Designing a nanobody against a DUF432 domain-containing protein

The target, a DUF432 domain-containing protein from unclassified Theionarchaea (possibly one domain of it): MFGTYEVGKSVTVAHYTLHMYQDSGVFTYERTDGSNIVSSTVISSASSFCIHPLEPVTQPKEISHHLLIQLTDPLYMAPKSQVTCYVTFPIELGIYISSKDEKEQIDSFTLTRPKYTLYGTPEHGEVCKLWNSPLHHSIPEVDPAYEGIMMVEITNGSGNWTKITKMVFDAYGMKIFFGDFACMNATLEIINNGTARTAFLEKPLMESMKKAVEYFTLRKILMVEKGGYLMEWGI

The starting binder, a 116-residue nanobody: QVQLQESGGGLVQAGGSLRLSCVASGRTFSDYADVWFRQAPGKERKFVAAIGDDDTFLAESVKGRFTISRDNAKNTVHLQMNSLKPEDTAVYYCHSHNPKSKESYWGKGTQVTVSS

Structure prediction before any mutation:
């Protein structure tokens, strides 16, 4: 369901119907839940609308920009080892129109129920959006309306066995790609038993995938963190 | 320097109501998200409610009973708590953070006790 749709087409995303129509030279976008209009925008000029995945911290807006993925079962990493694994992340959807090569977001929503937690101490911790995921050794099947796939390259550069129970990510660094499903490519580098660094690679899982619009760049938020996120209150 | 002060806690009978307030000083609300957490004795702090850029979200355990709102003119966030249950007994903390600067602040908490 990610991609571009012509004016006059309808798209079903779970219990929602998205469509854009023209009447008397004016375009209307609507998202409906049965007979109820839940989002509507009037547009002077449009040729299409598109559906892109968003960083999974925008719904609801501006509560937090950190994602904590709690593993269902812990991962034990041997000293000086490396593995590649997969987790899921919640899908948030952005609806965009294009005019003269500029995109404008006209709607956004999620089908997942947000949860929040604190990572760290009351004095210095981060409010995080909370997601639970099992750890997968291969790309899992997902419902692309509800879950995306994050490939994680995990490196234990320490001399100690290390137990990983969670991963924390800063949304500013997220690079989301899509095709039939949405994906991210991330790294987690274990520094010691209580600290790690997470970051993202600008690399799709498949060459055919397209890069999604970055929400924070579209909103002209210039705070771009290139160094990743330091998890310093346990892994 | 931003400081947060909670008020409005107390003892109430089950089925009753309380209104918590969190007054912020040293900032404007336009750049901050505000969150209520609660902590029962011997438990972790748990999310209750949040308000960002006019969007709100409530934990499932309080949905339909609690409402979060903001008065920007008074730099105050409110938590209206209705149909209170003994399991709502906790210290309630307000938390405020700027999603751009990553600055964040906690209040000292206010005790809510719901008797059966």
């Amino acid at each position: 369901m990610f991609g571009t749709y012509e004016v006059g087409k309808s798209v079903t995303v779970a219990h929602y119907t998205l469509h854009m129509y023209q009447d008397s030279g004016v375009f209307t976008y609507e998202r409906t839940d049965g007979s109820n209009i839940v989002s509507s925008t009037v547009i002077s000029s449009a040729s299409s609308f598109c559906i892109h995945p968003l960083e999974p911290v925008t719904q609801p807006k501006e509560i937090s920009h950190h994602l904590l993925i709690q593993l269902t079962d812990p991962l034990y990493m041997a000293p000086k080892s490396q593995v590649t694994c997969y987790v899921t992340f919640p899908i948030e959807l952005g609806i965009y129109i294009s005019s003269k090569d500029e995109k404008e977001q006209i709607d956004s929503f999620t089908l997942t129920r947000p949860k929040y937690t604190l990572y760290g101490t009351p004095e210095h911790g981060e409010v995080c959006k909370l997601w639970n995921s099992p750890l997968h050794h291969s790309i899992p099947e997902v419902d692309p309306a509800y879950e995306g796939i994050m490939m994680v390259e995990i490196t234990n550069g320490s001399g100690n066995w290390t137990k990983i129970t969670k991963m924390v990510f800063d949304a500013y660094g997220m690079k989301i790609f899509f095709g039939d499903f949405a994906c991210m490519n991330a790294t987690l580098e274990i520094i010691n038993n209580g600290t790690a660094r997470t970051a993202f690679l600008e690399k799709p899982l498949m060459e055919s995938m397209k890069k999604a619009v970055e929400y924070f760049t579209l909103r002209k938020i210039l705070m771009v963190e290139k160094g990743g996120y330091l998890m310093e209150w346990g892994i | 320097q931003v400081q947060l002060q909670e008020s409005g806690g107390g003892l109430v009978q089950a089925g009753g109501s309380l209104r918590l307030s969190c007054v912020a000083s040293g900032r404007t609300f336009s750049d901050y998200a505000d969150v209520w957490f609660r902590q029962a004795p011997g438990k972790e702090r748990k999310f209750v409610a949040a308000i960002g850029d006019d969007d709100t979200f409530l934990a499932e355990s309080v949905k339909g009973r609690f409402t979060i709102s903001r008065d920007n003119a008074k730099n105050t966030v409110h938590l209206q708590m209705n149909s209170l249950k003994p399991e709502d007994t906790a210290v309630y903390y307000c938390h405020s953070h700027n999603p751009k600067s990553k600055e964040s602040y906690w209040g000292k908490g206010t005790q809510v006790t719901v008797s059966s």

The site is mostly loops and strands. The target's Pro60–His65 loop meets all three CDRs, with its Ile63 against binder Ala33 and Ala50. Target Arg113–Leu118, Pro122 and Val127 lie mainly against the binder's framework, while CDR3 reaches the helical target residue Tyr172. Numbering is sequential along each chain and follows no antibody scheme.

All structures and all effects on binding here are computed, not measured. Each candidate is built on and compared with the baseline, the best design so far.

1. Owing to P99Y, the complex is predicted to weaken. Binder Pro99, in CDR3, makes a backbone hydrogen bond to target Tyr172, whereas the tyrosine variant cannot be placed reliably. Proline restricts the backbone, so a bulky, less constrained replacement may disturb the loop. The starting design remains the baseline.

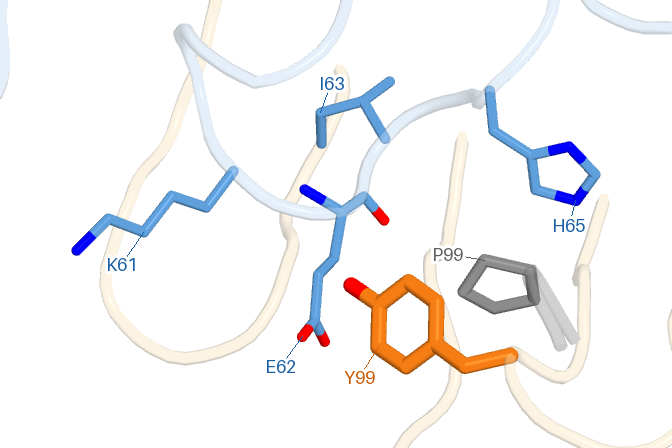
P99Y overlaid on the earlier pose near target Lys61, Glu62, Ile63 and His65, with the old side chain gray, the new one orange and target residues blue. The close-ups each come from a single predicted structure, whose polar contacts are dashed; the text counts only contacts that most of the models share.

2. For the F57A, H97S and P99Y variant, the modelled interface binds worse. In the baseline, binder Phe57 rests on target Pro60, Arg113, Pro114 and Tyr116, and binder His97 grazes target Ile63. The candidate has no dependable pose, so the three effects cannot be separated, and none of the mutations is kept.

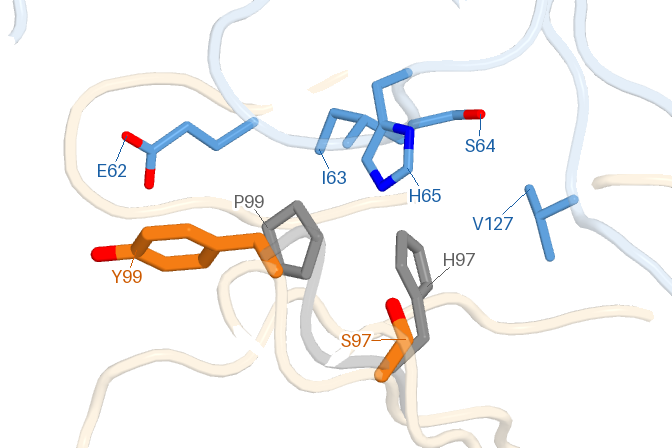
P99Y and H97S overlaid on the earlier pose, beside target Glu62–His65 and Val127.

3. With D31G, G52K and D55G, the binder is expected to bind more readily. In CDR2, the new Lys52 lies against target Glu62, while Gly55 gives up a hydrogen bond to the target Lys61 backbone. Binder Asp54 gains a salt bridge to Lys61, and binder Asp53 no longer sits close to the like-charged Glu62. Binder position 31 makes no lasting contact either way, and CDR3 loses contacts with target Tyr172. A less acidic CDR2 plausibly suits this loop, though no mutation is isolated. All three enter the baseline.

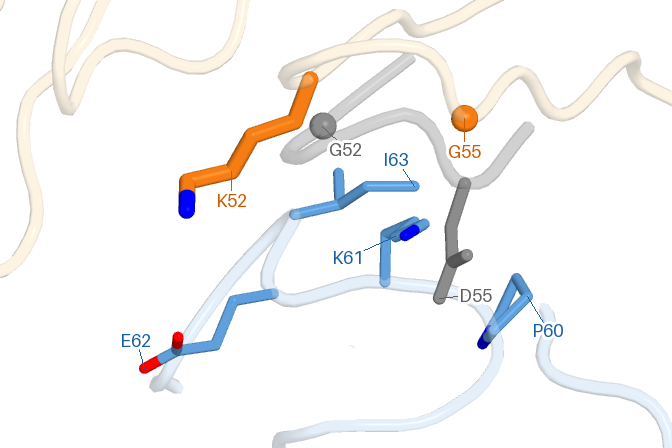
G52K and D55G beside target Pro60, Lys61, Glu62 and Ile63.

4. Introducing P99Y into this baseline sharply decreases predicted affinity. Binder Pro99 here sits against target His65, and the tyrosine variant finds no reliable pose. The proline's bond to target Tyr172 is already absent, so loop shape or bulk is a likelier explanation than that bond. Proline stays.

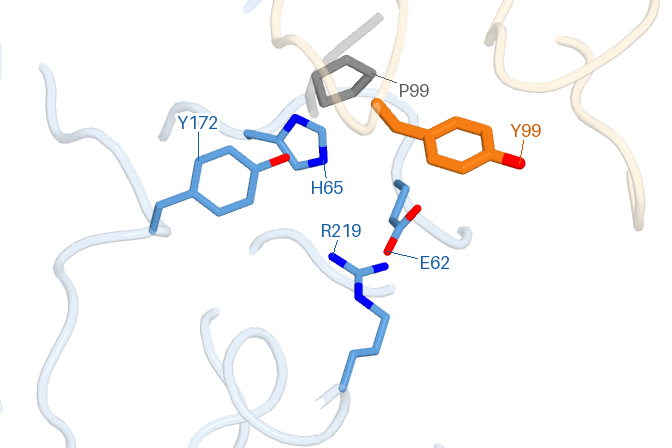
P99Y with target Glu62, His65, Tyr172 and Arg219.

5. With K100F, the direction of predicted binding is upward. Binder Lys100, in CDR3, makes a backbone hydrogen bond to target Arg219; phenylalanine instead lies against target Ile221 and Met223. Covering these hydrophobic side chains with an aromatic ring probably outweighs the lost polar contact. Phe100 joins the baseline.

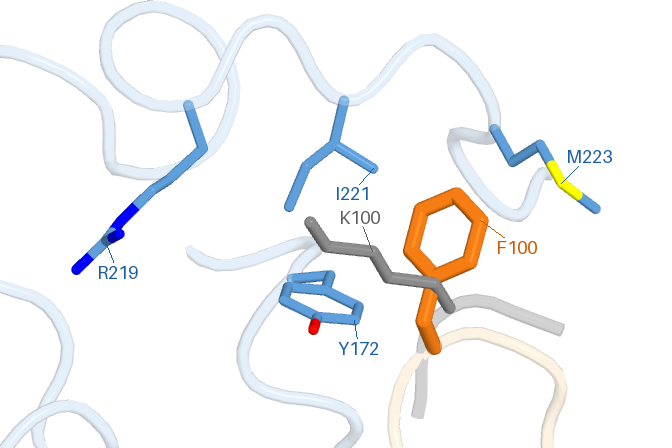
K100F among target Tyr172, Arg219, Ile221 and Met223.

6. A33S, compared with the baseline, is predicted to reduce affinity. The CDR1 serine keeps alanine's packing against target Ile63 and adds a hydrogen bond to its backbone, while binder Lys52 gains one to the target Glu62 backbone. These contacts do not explain the loss, although stripping water from a hydroxyl may cost more than it returns. Alanine is retained.

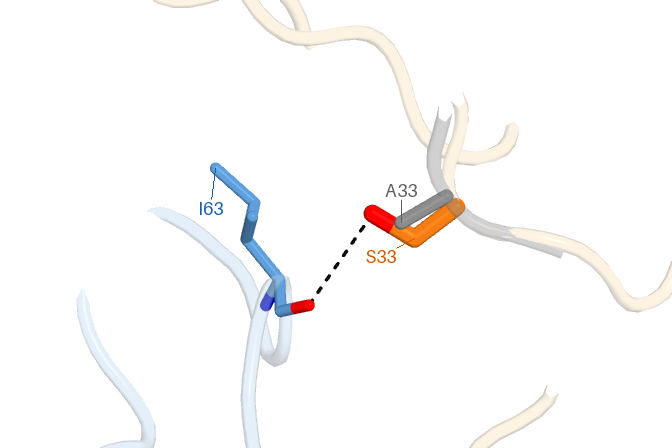
A33S next to target Ile63.

7. Owing to P99Y, now alongside Phe100, the modelled complex weakens greatly. Binder Pro99 both touches target His65 and hydrogen-bonds to it through the backbone. Tyrosine again leaves no trustworthy pose, suggesting that the aromatic neighbour does not relieve the need for a compact, rigid residue. The baseline is unchanged.

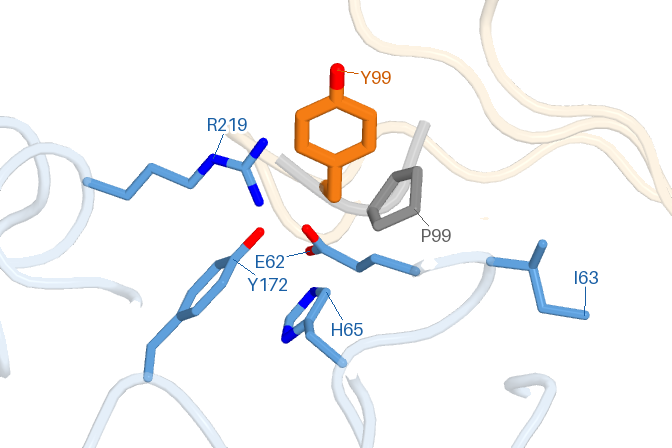
P99Y with target Glu62, Ile63, His65, Tyr172 and Arg219.

8. For the F57S variant, the interface is predicted to bind far better. Phenylalanine in CDR2 contacts target Pro60, Pro114 and Tyr116; serine keeps the Tyr116 contact and hydrogen-bonds to the Pro114 backbone. Binder Phe47 also gains packing against target Lys115, and binder Leu58 a backbone hydrogen bond to target Arg113. The smaller side chain may let this edge settle closer, outweighing losses elsewhere, including the salt bridge from binder Lys102 to target Asp170. Ser57 is carried forward.

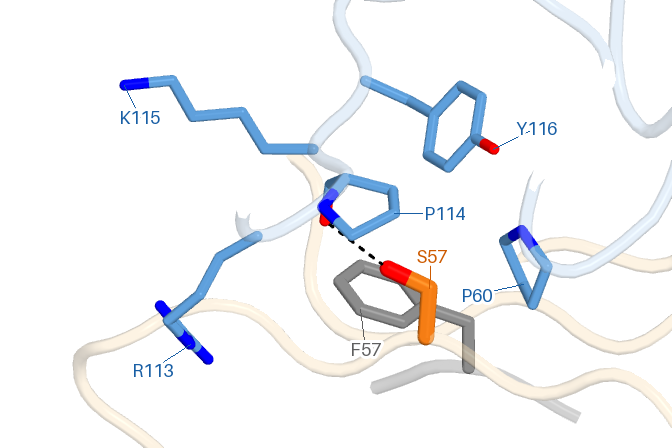
F57S beside target Pro60 and Arg113–Tyr116.

9. Carrying F29L, S57H and P99Y, the binder is expected to bind much less readily. Binder Phe29 has no stable target contact, but Ser57 and Pro99 hydrogen-bond to target Pro114 and His65, respectively. The candidate's placement is uncertain. P99Y is a reasonable suspect, although the other mutations may contribute, and all three are dropped.

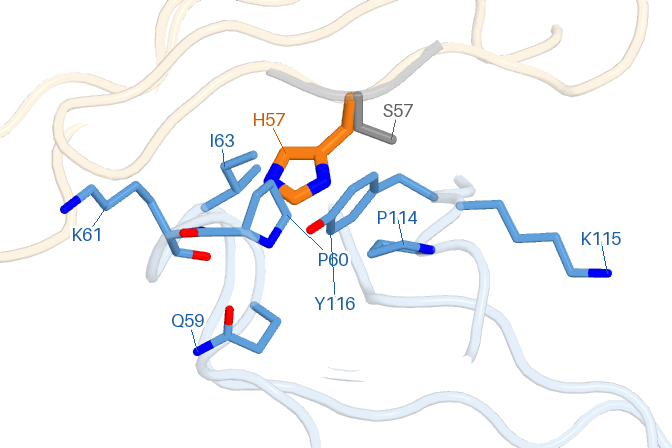
S57H overlaid on the earlier pose, near target Pro60, Ile63 and Pro114–Tyr116.

10. Introducing S57H alone decreases computed affinity. Histidine preserves the bond to the target Pro114 backbone and the Tyr116 contact, and adds packing against target Pro60, Arg113 and Pro114. However, binder Phe47 loses target Lys115. As with phenylalanine, a ring here touches more of the target but may hold the neighbouring framework away. Serine stays.

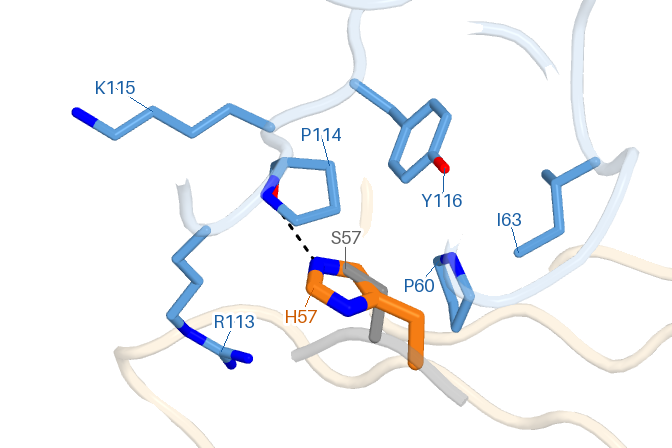
S57H with target Pro60, Ile63 and Arg113–Tyr116.

11. With H97S, predicted binding moves downward. Binder His97, in CDR3, now links two parts of the site, hydrogen-bonding to the target Ile63 backbone and leaning on target Val127. Serine only brushes Ile63 and seems too short to do either job. Despite new contacts from binder Phe37 and Lys52, the candidate is set aside.

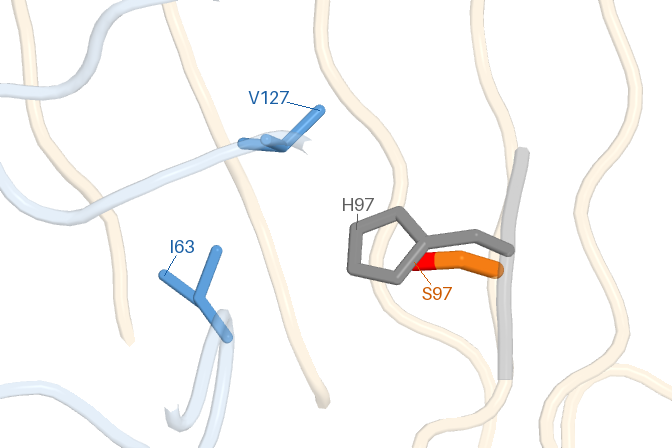
H97S with target Ile63 and Val127.

12. K52Q, compared with the baseline, is predicted to reduce affinity greatly. Binder Lys52 lies along target Glu62 and Ile63, whereas glutamine makes no lasting contact. The binder shifts, losing the packing of its Ser57 against target Tyr116 and the bond from its Leu58 to target Arg113. A long, positive side chain beside Glu62 may help position all of CDR2. Lysine is kept.

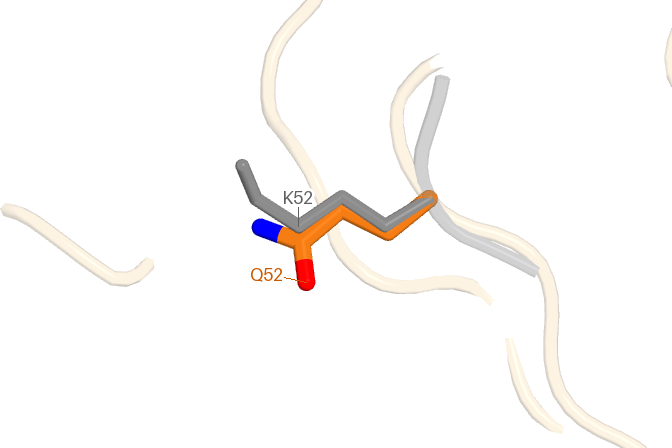
K52Q with the old binder overlaid on the new pose and no target residue near enough to draw.

13. Owing to K52Y, the complex is expected to weaken severely. No reliable pose shows what replaces lysine's contacts with target Glu62 and Ile63. Tyrosine and glutamine both lack the positive charge, which supports an electrostatic role, though shape could matter too. The baseline stands.

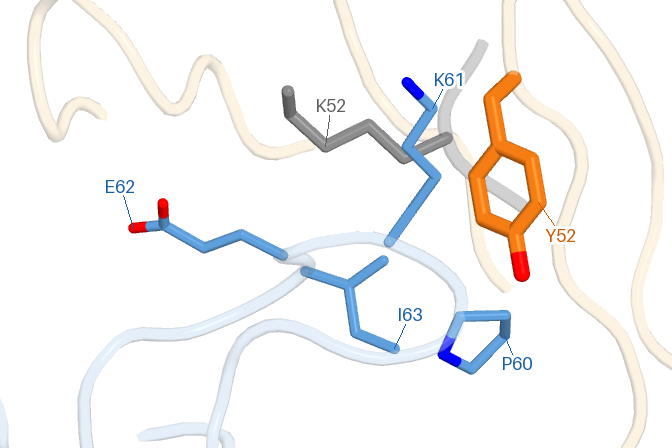
K52Y beside target Pro60, Lys61, Glu62 and Ile63.

14. For the A50M, G55W and H95Y variant, the modelled interface binds far worse. In the baseline, binder Ala50 sits against target Ile63, Gly55 skims target Pro60 and Lys61, and His95 just reaches target Val127. Every replacement is larger, so crowding is plausible, but without a dependable pose the cause remains open. None is adopted.

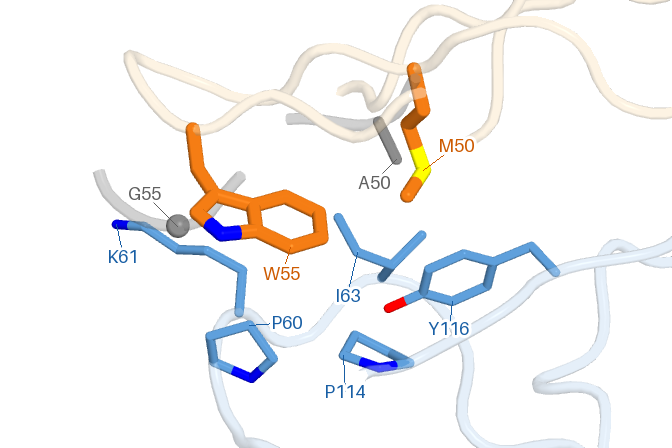
G55W and A50M near target Pro60, Lys61, Ile63, Pro114 and Tyr116.

15. With G55M, H95M and K102R, the binder is predicted to bind much less readily. These binder positions go from little or no contact to real packing: Met55 against target Pro60 and Lys61, Met95 against target Val127, and Arg102 against target His66, with a salt bridge to target Asp170. Meanwhile binder Phe37, Phe47 and Lys52 lose their packing against target Val127, Lys115 and Glu62, respectively. The new contacts may displace more valuable ones, though no single mutation can be blamed. The baseline is retained.

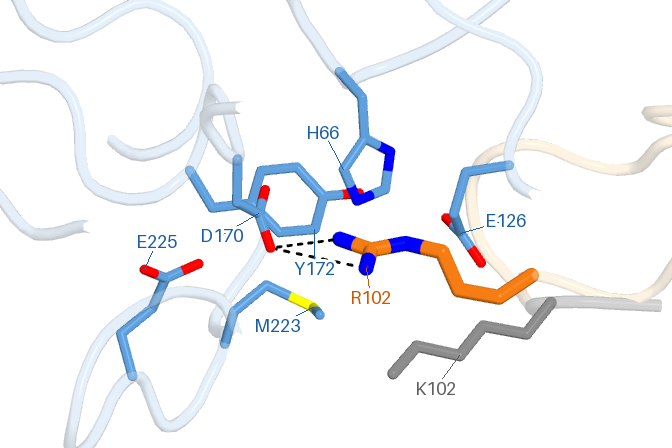
K102R with target His66, Glu126, Asp170, Tyr172, Met223 and Glu225.

16. Introducing H97S, P99Y and F100Y greatly decreases expected affinity. In the baseline these CDR3 positions engage target Ile63 and Val127, His65, and Tyr172, which is now Phe100's packing partner. The candidate cannot be placed with confidence. Since H97S and P99Y each fare worse alone, this says little about F100Y, and all three are discarded.

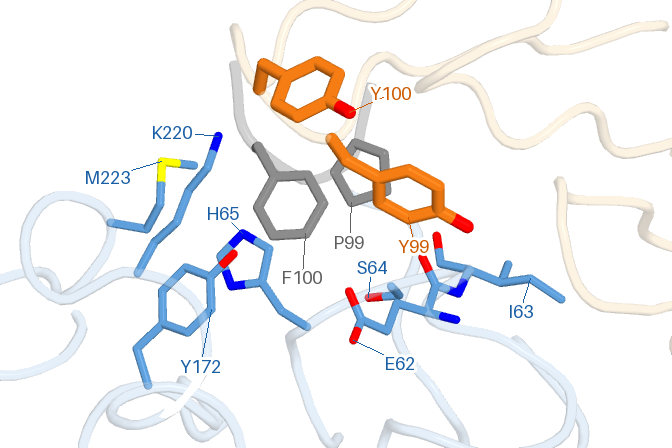
P99Y and F100Y overlaid on the earlier pose, near target Glu62–His65, Tyr172, Lys220 and Met223.

17. With H97M, predicted binding heads steeply downward. Methionine packs against target Ile63 and Val127 but lacks histidine's hydrogen bond to the Ile63 backbone. A new bond from binder Lys52 to the target Glu62 backbone does not compensate. Taken with the serine result, this suggests that position 97 needs both reach and a well-placed polar group. Histidine stays.

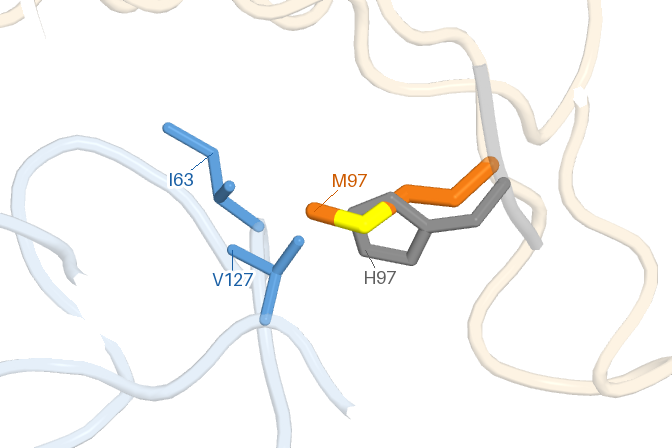
H97M with target Ile63 and Val127.

The best design overall is candidate 8, which carries D31G, G52K, D55G, F57S and K100F. It is predicted to bind far better than the start, and its interface is modelled with confidence.

Its sequence: QVQLQESGGGLVQAGGSLRLSCVASGRTFSGYADVWFRQAPGKERKFVAAIKDDGTSLAESVKGRFTISRDNAKNTVHLQMNSLKPEDTAVYYCHSHNPFSKESYWGKGTQVTVSS

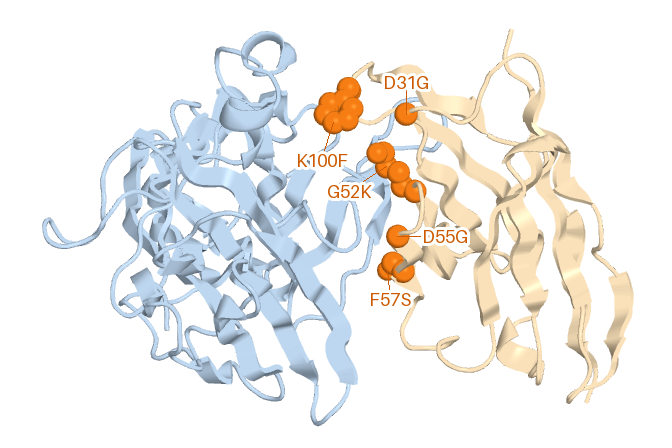
The whole final complex, with the target pale blue, the binder pale orange and side chains that differ from the start as orange spheres.

At the target's Pro60–His65 loop, the predictions favor matched charges and compact packing. Binder Lys52 sits by target Glu62, binder Asp54 pairs with target Lys61, and binder Ala33 and Ala50 rest on target Ile63. In CDR3, they favor histidine at 97 to link the target Ile63 backbone with Val127, proline at 99 beside target His65, and phenylalanine over lysine at 100, where the ring ends up against target Tyr172.

Along the target's Arg113–Tyr116 stretch, they favor a small hydrogen-bonding residue at binder position 57, with serine giving the largest predicted gain. Binder Phe47, Leu58 and Glu60 support it, the last through a salt bridge to target Arg113. Framework Phe37, Arg45 and Trp106 together cover target Leu118, Pro122 and Val127, although no mutation tests these supporting positions.

The predictions argue against rings at binder position 57, glutamine or tyrosine at 52, serine at 33, serine or methionine at 97, and tyrosine at 99. Combinations that enlarge both 55 and 95 also fare poorly. Extra contacts alone are a weak guide here, so check whether a new side chain preserves the contacts its neighbours already make.